User: The target is a bacterial 2-C-methyl-D-erythritol 4-phosphate cytidylyltransferase, an enzyme of isoprenoid precursor synthesis. The site spans a helix, nearby strands and loops, and is rich in valine and alanine, with a few charged residues.

Target sequence: MTVAAIVVAGGRGERFGGQKQFAKLGGRTLAAHSVEQSRSVADFVVVVVPEDYLGDGEGADLVVTGGETRSDSVRAGLAVCDDAQFIVVQDAARPLASTKLFEVVLAAVRAGAAAAIPGVPVSDTIKQIADGVVVNTPPRDQLIAVQTPQAFQAEVLRRAHASSGVATDDAGLVEALGESVVVVAGERTNIKVTNPEDLDHLKMSGV

Starting design, a helical minibinder of 67 residues: SPNISAEDRWNIRISQRLIERIDKKIKAGGTPAQRAAFAEFLRRLLRRYGGKSPEFRAIVQRLLREL

The predicted pose of the binder on its target:
């Protein structure tokens, strides 16, 4: 396989009042939407699910059980993608990511970037704090709000996960190797469904 | 200069930084496959944004000629 996609659906959904990634939009789960999107560019799609998963596989080629952290879940997906040259990682809770966005992040890594992540402008002023006090205000024009899908050279992502494993996201692990993470233009419509109101809004807008 | 949305202006700026970084990497030792992938990527950007910024169009066209 040349391109494999890892659809991360491992969240327990305690804030959402259930597992949001398996809530339905247009008769299909959010995870199933994300698997279908990923199949537009990937030869192989693995979905990473919680241990209590009772579904039918969401249309993926393989279902694997994730771990306690998102990093553990990505690592579980990587373990079944040994032949892939490129990896695409997608949050199951982003059901609206376009085919073009998948193509753009993949194109950047095919062209030689170690990793590519989508970014959109940050609308609010961001403050860095310590002990309840503002210590810095980063310039907004040097900040992005990060989305998925994210693309990686598979060898780079495997090395990143084989190292210390101390980072909040996959791009952070790649940065810790000293590899460059490039930014592509993201999509404002590519929201992450985090609460029931997000899903209700999508249903009412005819998605 | 053309009247373009703030979103398009931001996306063009990000895309320009991206292609300049990839071009530098390609010129430092890109494979034929990487060069072909970059050319296709540049053509996609030209179709999407080339009509919206003469400056960006010129950059993309120059990079395509240099491949």
């Amino acid at each position: 396989m040349t391109v494999a996609a890892i659809v991360v659906a491992g969240g327990r959904g305690e804030r959402f009042g259930g597992q949001k990634q398996f809530a339905k939009l247009g008769g299909r789960t959010l995870a199933a939407h994300s698997v279908e999107q990923s199949r537009s560019v990937a030869d192989f799609v693995v979905v990473v699910v919680p241990e209590d998963y009772l579904g039918d596989g969401e249309g993926a080629d393989l279902v694997v059980t994730g771990g306690e952290t998102r990093s553990d879940s990505v690592r579980a997906g990587l373990a079944v993608c040994d032949d892939a040259q490129f990896i695409v990682v997608q949050d199951a809770a982003r059901p609206l990511a376009s085919t073009k966005l998948f193509e753009v992040v993949l194109a950047a890594v095919r062209a030689g970037a170690a990793a590519a992540i989508p970014g959109v402008p940050v609308s609010d002023t961001i403050k860095q704090i310590a002990d309840g006090v503002v210590v810095n205000t980063p310039p907004r024009d040097q900040l992005i709000a990060v989305q998925t899908p994210q693309a990686f050279q598979a060898e780079v992502l495997r090395r990143a996960h084989a190292s210390s494993g101390v980072a909040t996201d996959d791009a952070g692990l790649v940065e810790a190797l000293g590899e460059s993470v490039v930014v592509v233009a993201g999509e404002r419509t590519n929201i992450k469904v985090t609460n029931p109101e997000d899903l209700d809004h999508l249903k009412m807008s005819g998605v | 200069s053309p009247n373009i949305s703030a979103e398009d202006r931001w996306n063009i700026r990000i895309s320009q930084r991206l292609i300049e970084r990839i071009d530098k990497k390609i010129k430092a030792g890109g494979t034929p496959a990487q060069r072909a992938a970059f050319a296709e990527f540049l053509r996609r950007l030209l179709r999407r944004y080339g009509g919206k910024s003469p400056e960006f169009r010129a950059i993309v066209q120059r990079l395509l000629r240099e491949l």

How are its mutants compared?

Reply: Each is set against the parent sequence, meaning the best design so far. All structures, and all verdicts on whether binding rises, falls or holds, are computed rather than measured.

User: What does Phe41→Ile do?

Reply: Phe41, in the binder's second helix, rests against Val104 and Ala107 on the target helix. With isoleucine, computed binding goes down. The mutant cannot be placed on the target with confidence, so its contacts are unknown. A shorter, branched side chain may fail to cover the surface that the flat ring spans.

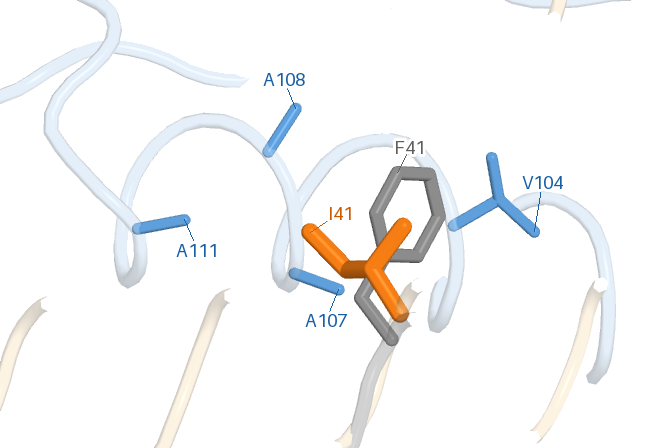
Phe41→Ile, laid onto the parent's pose near Val104, Ala107, Ala108 and Ala111, with the old side chain gray, the new one orange and target residues blue. Each close-up shows one of several predicted models, with close polar atoms joined by dashes; the discussion ignores those that don't recur across predictions.

User: And Leu18→Ile, in the first helix?

Reply: Leu18 lies against the target's strand residues Val182 and Val184. The predicted effect is negative, and no reliable bound arrangement emerges. Isoleucine is the same size as leucine but branches closer to the backbone, so it may put rigid bulk where there is little room.

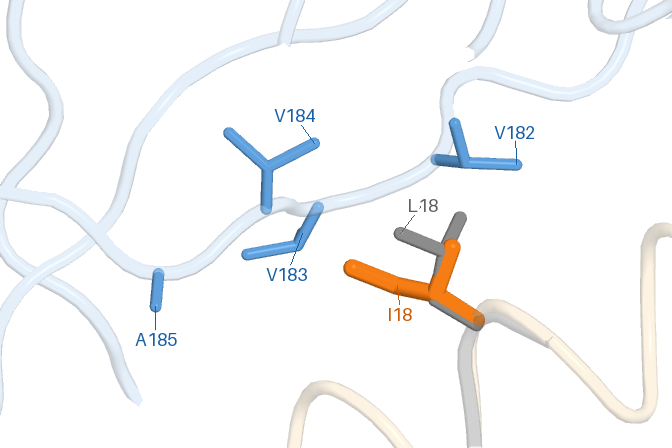
Leu18→Ile, superimposed on the parent's pose beside target Val182, Val183, Val184 and Ala185.

User: What about Ile14→Met?

Reply: Ile14, a turn earlier in that helix, meets the target's Val183 and Val184. This mutant is inferior by the score. Its position on the target is uncertain, but one possibility is that compact isoleucine fits the strand better than long, flexible methionine.

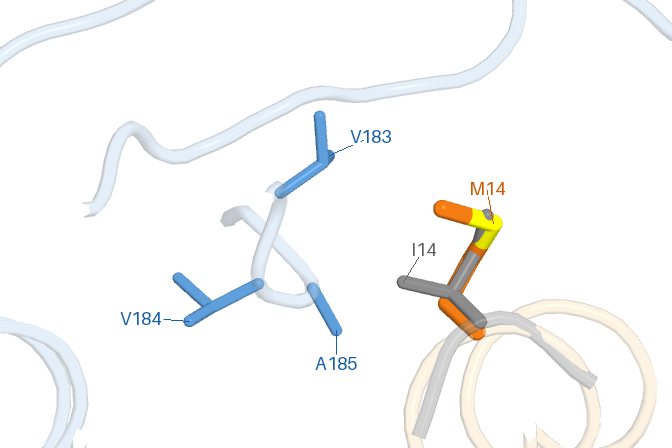
Ile14→Met with target Val183, Val184 and Ala185.

User: How does Ala37→Asp fare?

Reply: Ala37, in the second helix, sits against the target's Arg110 and Ala111. Computed binding goes down, with no dependable model of the complex. Aspartate could in principle pair with the arginine, but the cost of burying a charge in a close nonpolar contact probably matters more.

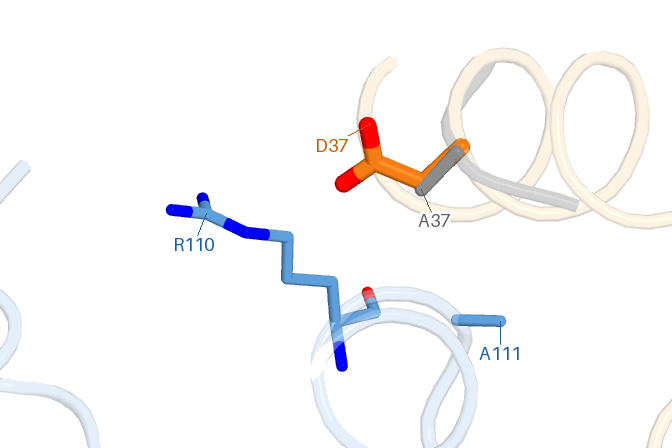
Ala37→Asp beside target Arg110 and Ala111.

User: What happens with Leu18→Ala?

Reply: This trims the leucine that contacts target Val182 and Val184. Computed binding goes up sharply, and the mutant becomes the parent sequence. Ala18 only grazes Val183. Elsewhere, binder Phe41 gains contact with target Ala108, while binder Gln34 loses target Gly112. Taken with the isoleucine result, this suggests that position 18 is cramped, and that a small residue lets the rest of the binder settle better.

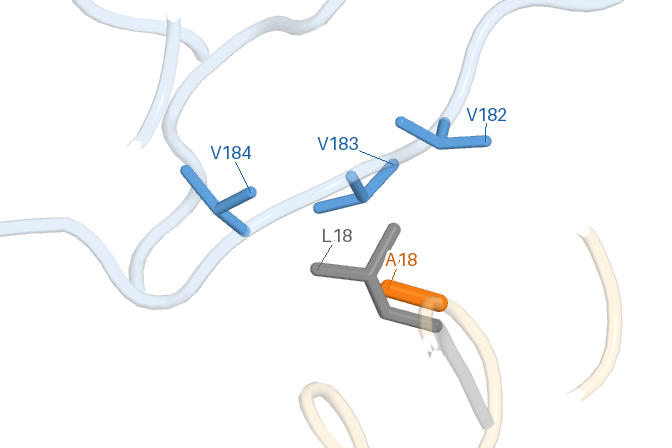
Leu18→Ala facing target Val182, Val183 and Val184.

User: With Ala18 in place, what does Lys25→Glu do?

Reply: Lys25, in the first helix, leans on Gly112 in a target loop. The predicted effect is strongly negative. Glu25 forms a hydrogen bond with target Ser180, and binder Gln34 regains Gly112. The new bond may not repay the cost of stripping water from a carboxylate and giving up lysine's fit against the loop.

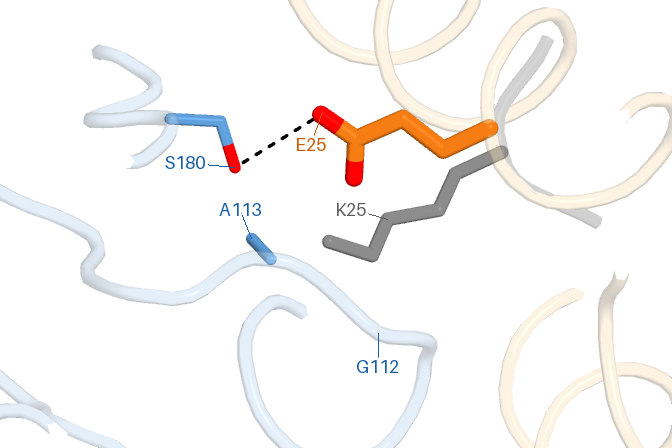
Lys25→Glu near target Gly112, Ala113 and Ser180.

User: And Lys25→Ala?

Reply: This removes most of the side chain that reaches target Gly112, and the mutant is inferior by the score. Ala25 makes no lasting contact with the target. Binder Gln34 again picks up Gly112, which apparently does not compensate for the lost reach.

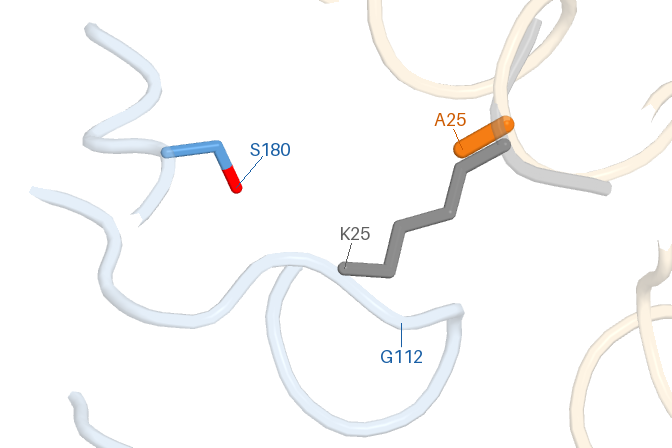
Lys25→Ala with target Gly112 and Ser180.

User: What is predicted for Tyr49→Ala?

Reply: Tyr49, in the second helix, only brushes the target's Ala185. Computed binding goes down steeply. The binder adopts a different pose, with Ala49 just reaching target Leu54. So faint an original contact does not explain the loss, though the ring may help hold the binder's own helices in position.

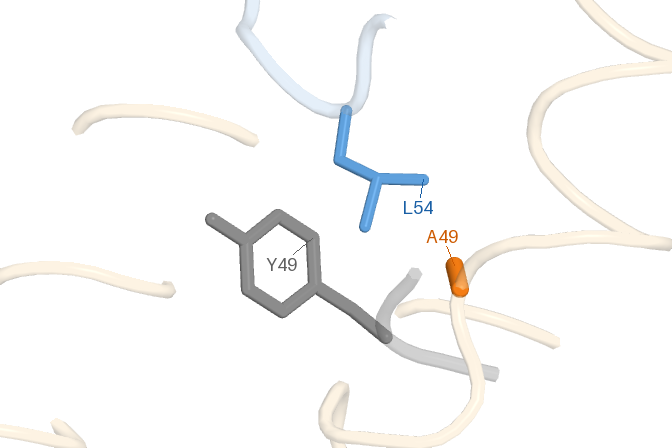
Tyr49→Ala near target Leu54, with the old binder laid onto the new pose.

User: How about Ala58→Arg?

Reply: Ala58 is in the third helix and has no consistent target partner. Computed binding is essentially unchanged, and the parent sequence keeps alanine. Arginine finds no partner either, presumably because the position lies away from the interface.

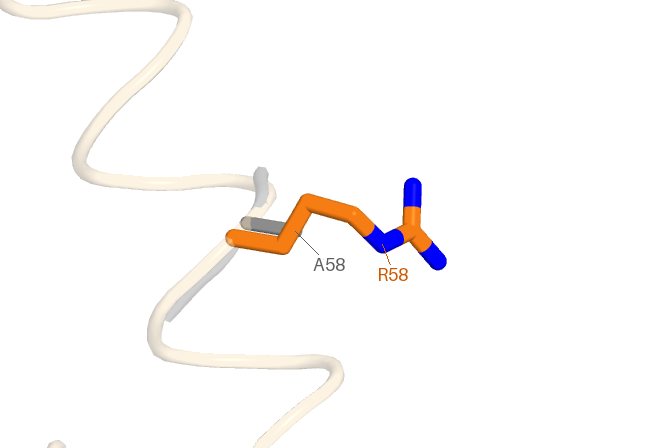
Ala58→Arg, with no target residue close enough to be drawn.

User: What does Lys25→Tyr give?

Reply: An aromatic ring replaces the lysine lying on target Gly112. By the score, the result is far inferior. Tyr25 contacts Gly112 and Ala113 and hydrogen bonds to Ser180, but binder Phe41 loses target Val104. Accommodating the ring may disturb packing on the target helix. As with glutamate, a bond to Ser180 accompanies a large predicted loss, so added contacts alone are a poor guide.

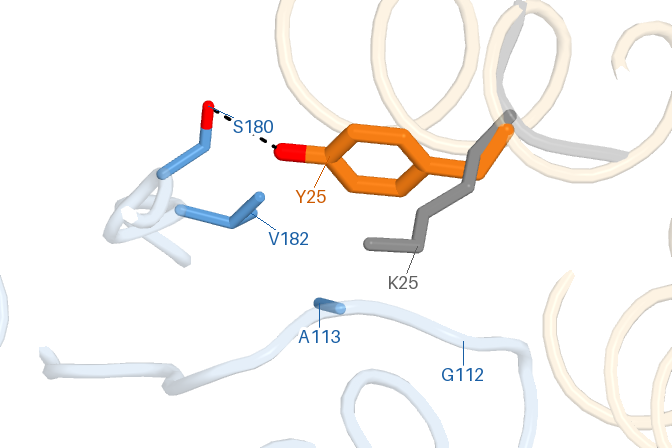
Lys25→Tyr among target Gly112, Ala113, Ser180 and Val182.

User: And Glu7→Arg?

Reply: Glu7, early in the first helix, forms a salt bridge with the target's Arg188. The mutation has a negative predicted effect. Arg7 puts a positive charge near that same arginine, so attraction probably gives way to repulsion.

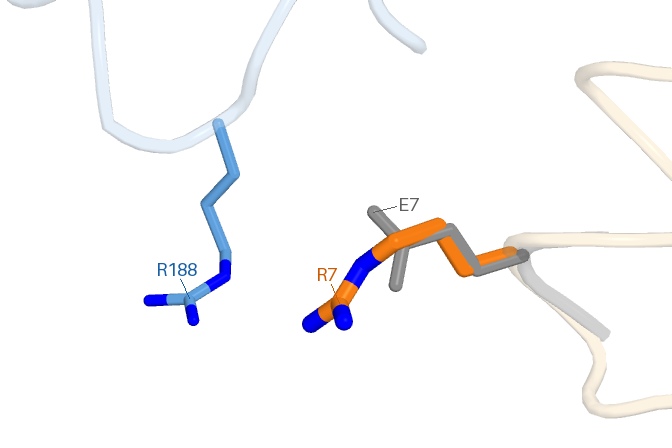
Glu7→Arg next to target Arg188.

User: What about Lys25→His?

Reply: The contact in question is again lysine's with target Gly112. The predicted effect is about neutral, so lysine stays. His25 keeps that contact and binder Gln34 also reaches Gly112, while binder Phe38 loses target Ala111. Since histidine is mostly uncharged, fitting against the loop seems more important here than carrying a positive charge.

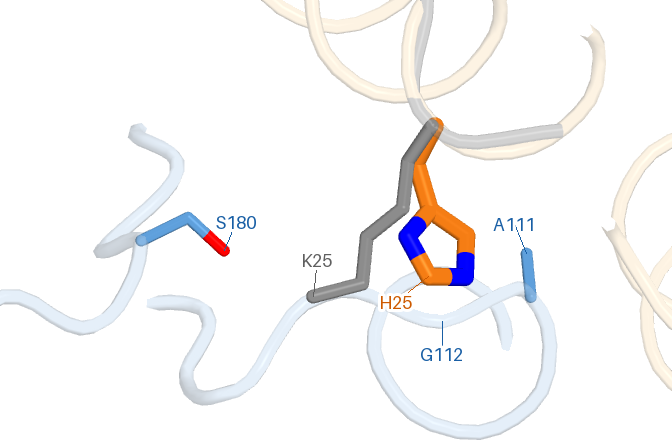
Lys25→His with target Ala111, Gly112 and Ser180.

User: How does Arg44→Leu compare?

Reply: Arg44, in the second helix, lies against target Glu103 and forms a salt bridge with it. The mutant is superior by the score, so Leu44 joins Ala18 in the parent sequence. Leucine touches both Glu103 and Val104, although binder Phe38 loses target Ala111. An exposed salt bridge often contributes little because water competes for both charges, and covering the nonpolar valine is plausibly worth more.

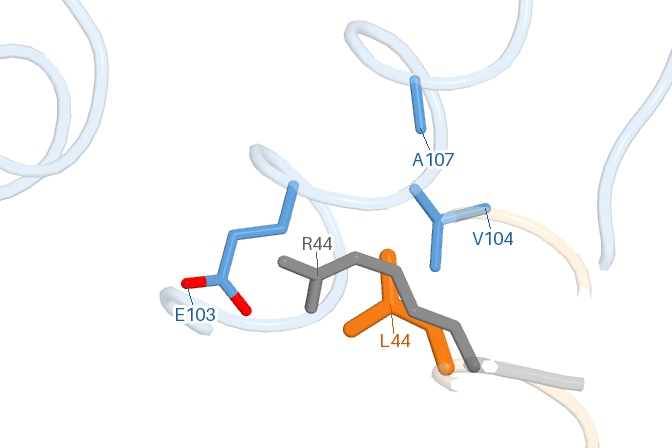
Arg44→Leu against target Glu103, Val104 and Ala107.

User: On that parent sequence, what does Gln34→Trp do?

Reply: Gln34, early in the second helix, touches target Ala111. Computed binding goes down by a large margin. Trp34 covers Ala111 and Gly112, and binder Lys25 gains a hydrogen bond to the Gly112 backbone. These contacts do not account for the drop; perhaps the large ring is awkward to fit beside the loop.

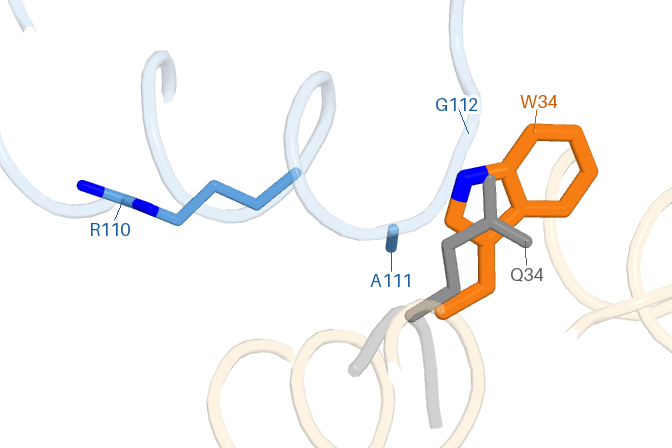
Gln34→Trp beside target Arg110, Ala111 and Gly112.

User: And Leu44→Asn?

Reply: Leu44 rests on target Glu103 and Val104. Here the predicted effect is negative. Asn44 keeps Val104 but no longer meets Glu103. A short polar amide is likely a poorer cover for valine, which agrees with leucine also outranking arginine.

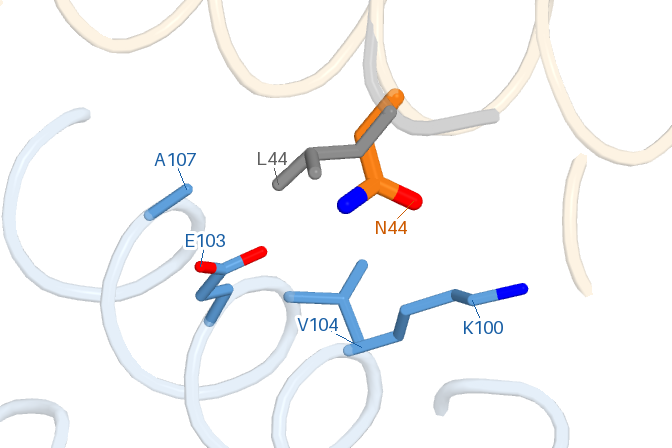
Leu44→Asn near target Lys100, Glu103, Val104 and Ala107.

User: Which design ranks best overall?

Reply: The one carrying Leu18→Ala and Arg44→Leu. Its computed binding is far above that of the starting design, and its interface is predicted with confidence.

Its sequence: SPNISAEDRWNIRISQRAIERIDKKIKAGGTPAQRAAFAEFLRLLLRRYGGKSPEFRAIVQRLLREL

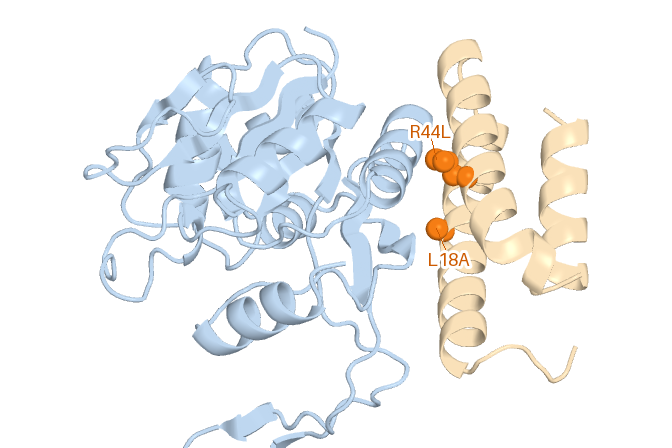
The whole final complex, with the target pale blue, the binder pale orange and the side chains from Leu18→Ala and Arg44→Leu as orange spheres.

User: What does this target want from a binder?

Reply: The predictions favor a mostly nonpolar face, formed by the binder's first two helices, with side chains closely matched to the available space.

On the first helix, Trp10 lies across target Gly119, Val120, Pro121 and Ile144, Asn11 meets Ala185, and Ile22 covers Ala108 and Ala111, though no mutant tests these positions. The predictions prefer a negative charge at binder position 7 opposite target Arg188, isoleucine at 14 against Val183 and Val184, and a small residue at 18. At 25, lysine or histidine suits the target's Gly112 loop.

On the second helix, they favor glutamine at 34 and alanine at 37 near target Ala111, and leucine at 44 over Glu103 and Val104. Phenylalanine at 41 links the target helix, at Val104, Ala107 and Ala108, with the strand at Val184. Binder Tyr49 is worth keeping despite its slight contact.

The predictions disfavor a positive charge at 7, methionine at 14, bulk at 18, tryptophan at 34, aspartate at 37, polar side chains at 44, and loss of the ring at 41 or 49. At 25, they argue against both shortening to alanine and reaching for target Ser180 with glutamate or tyrosine.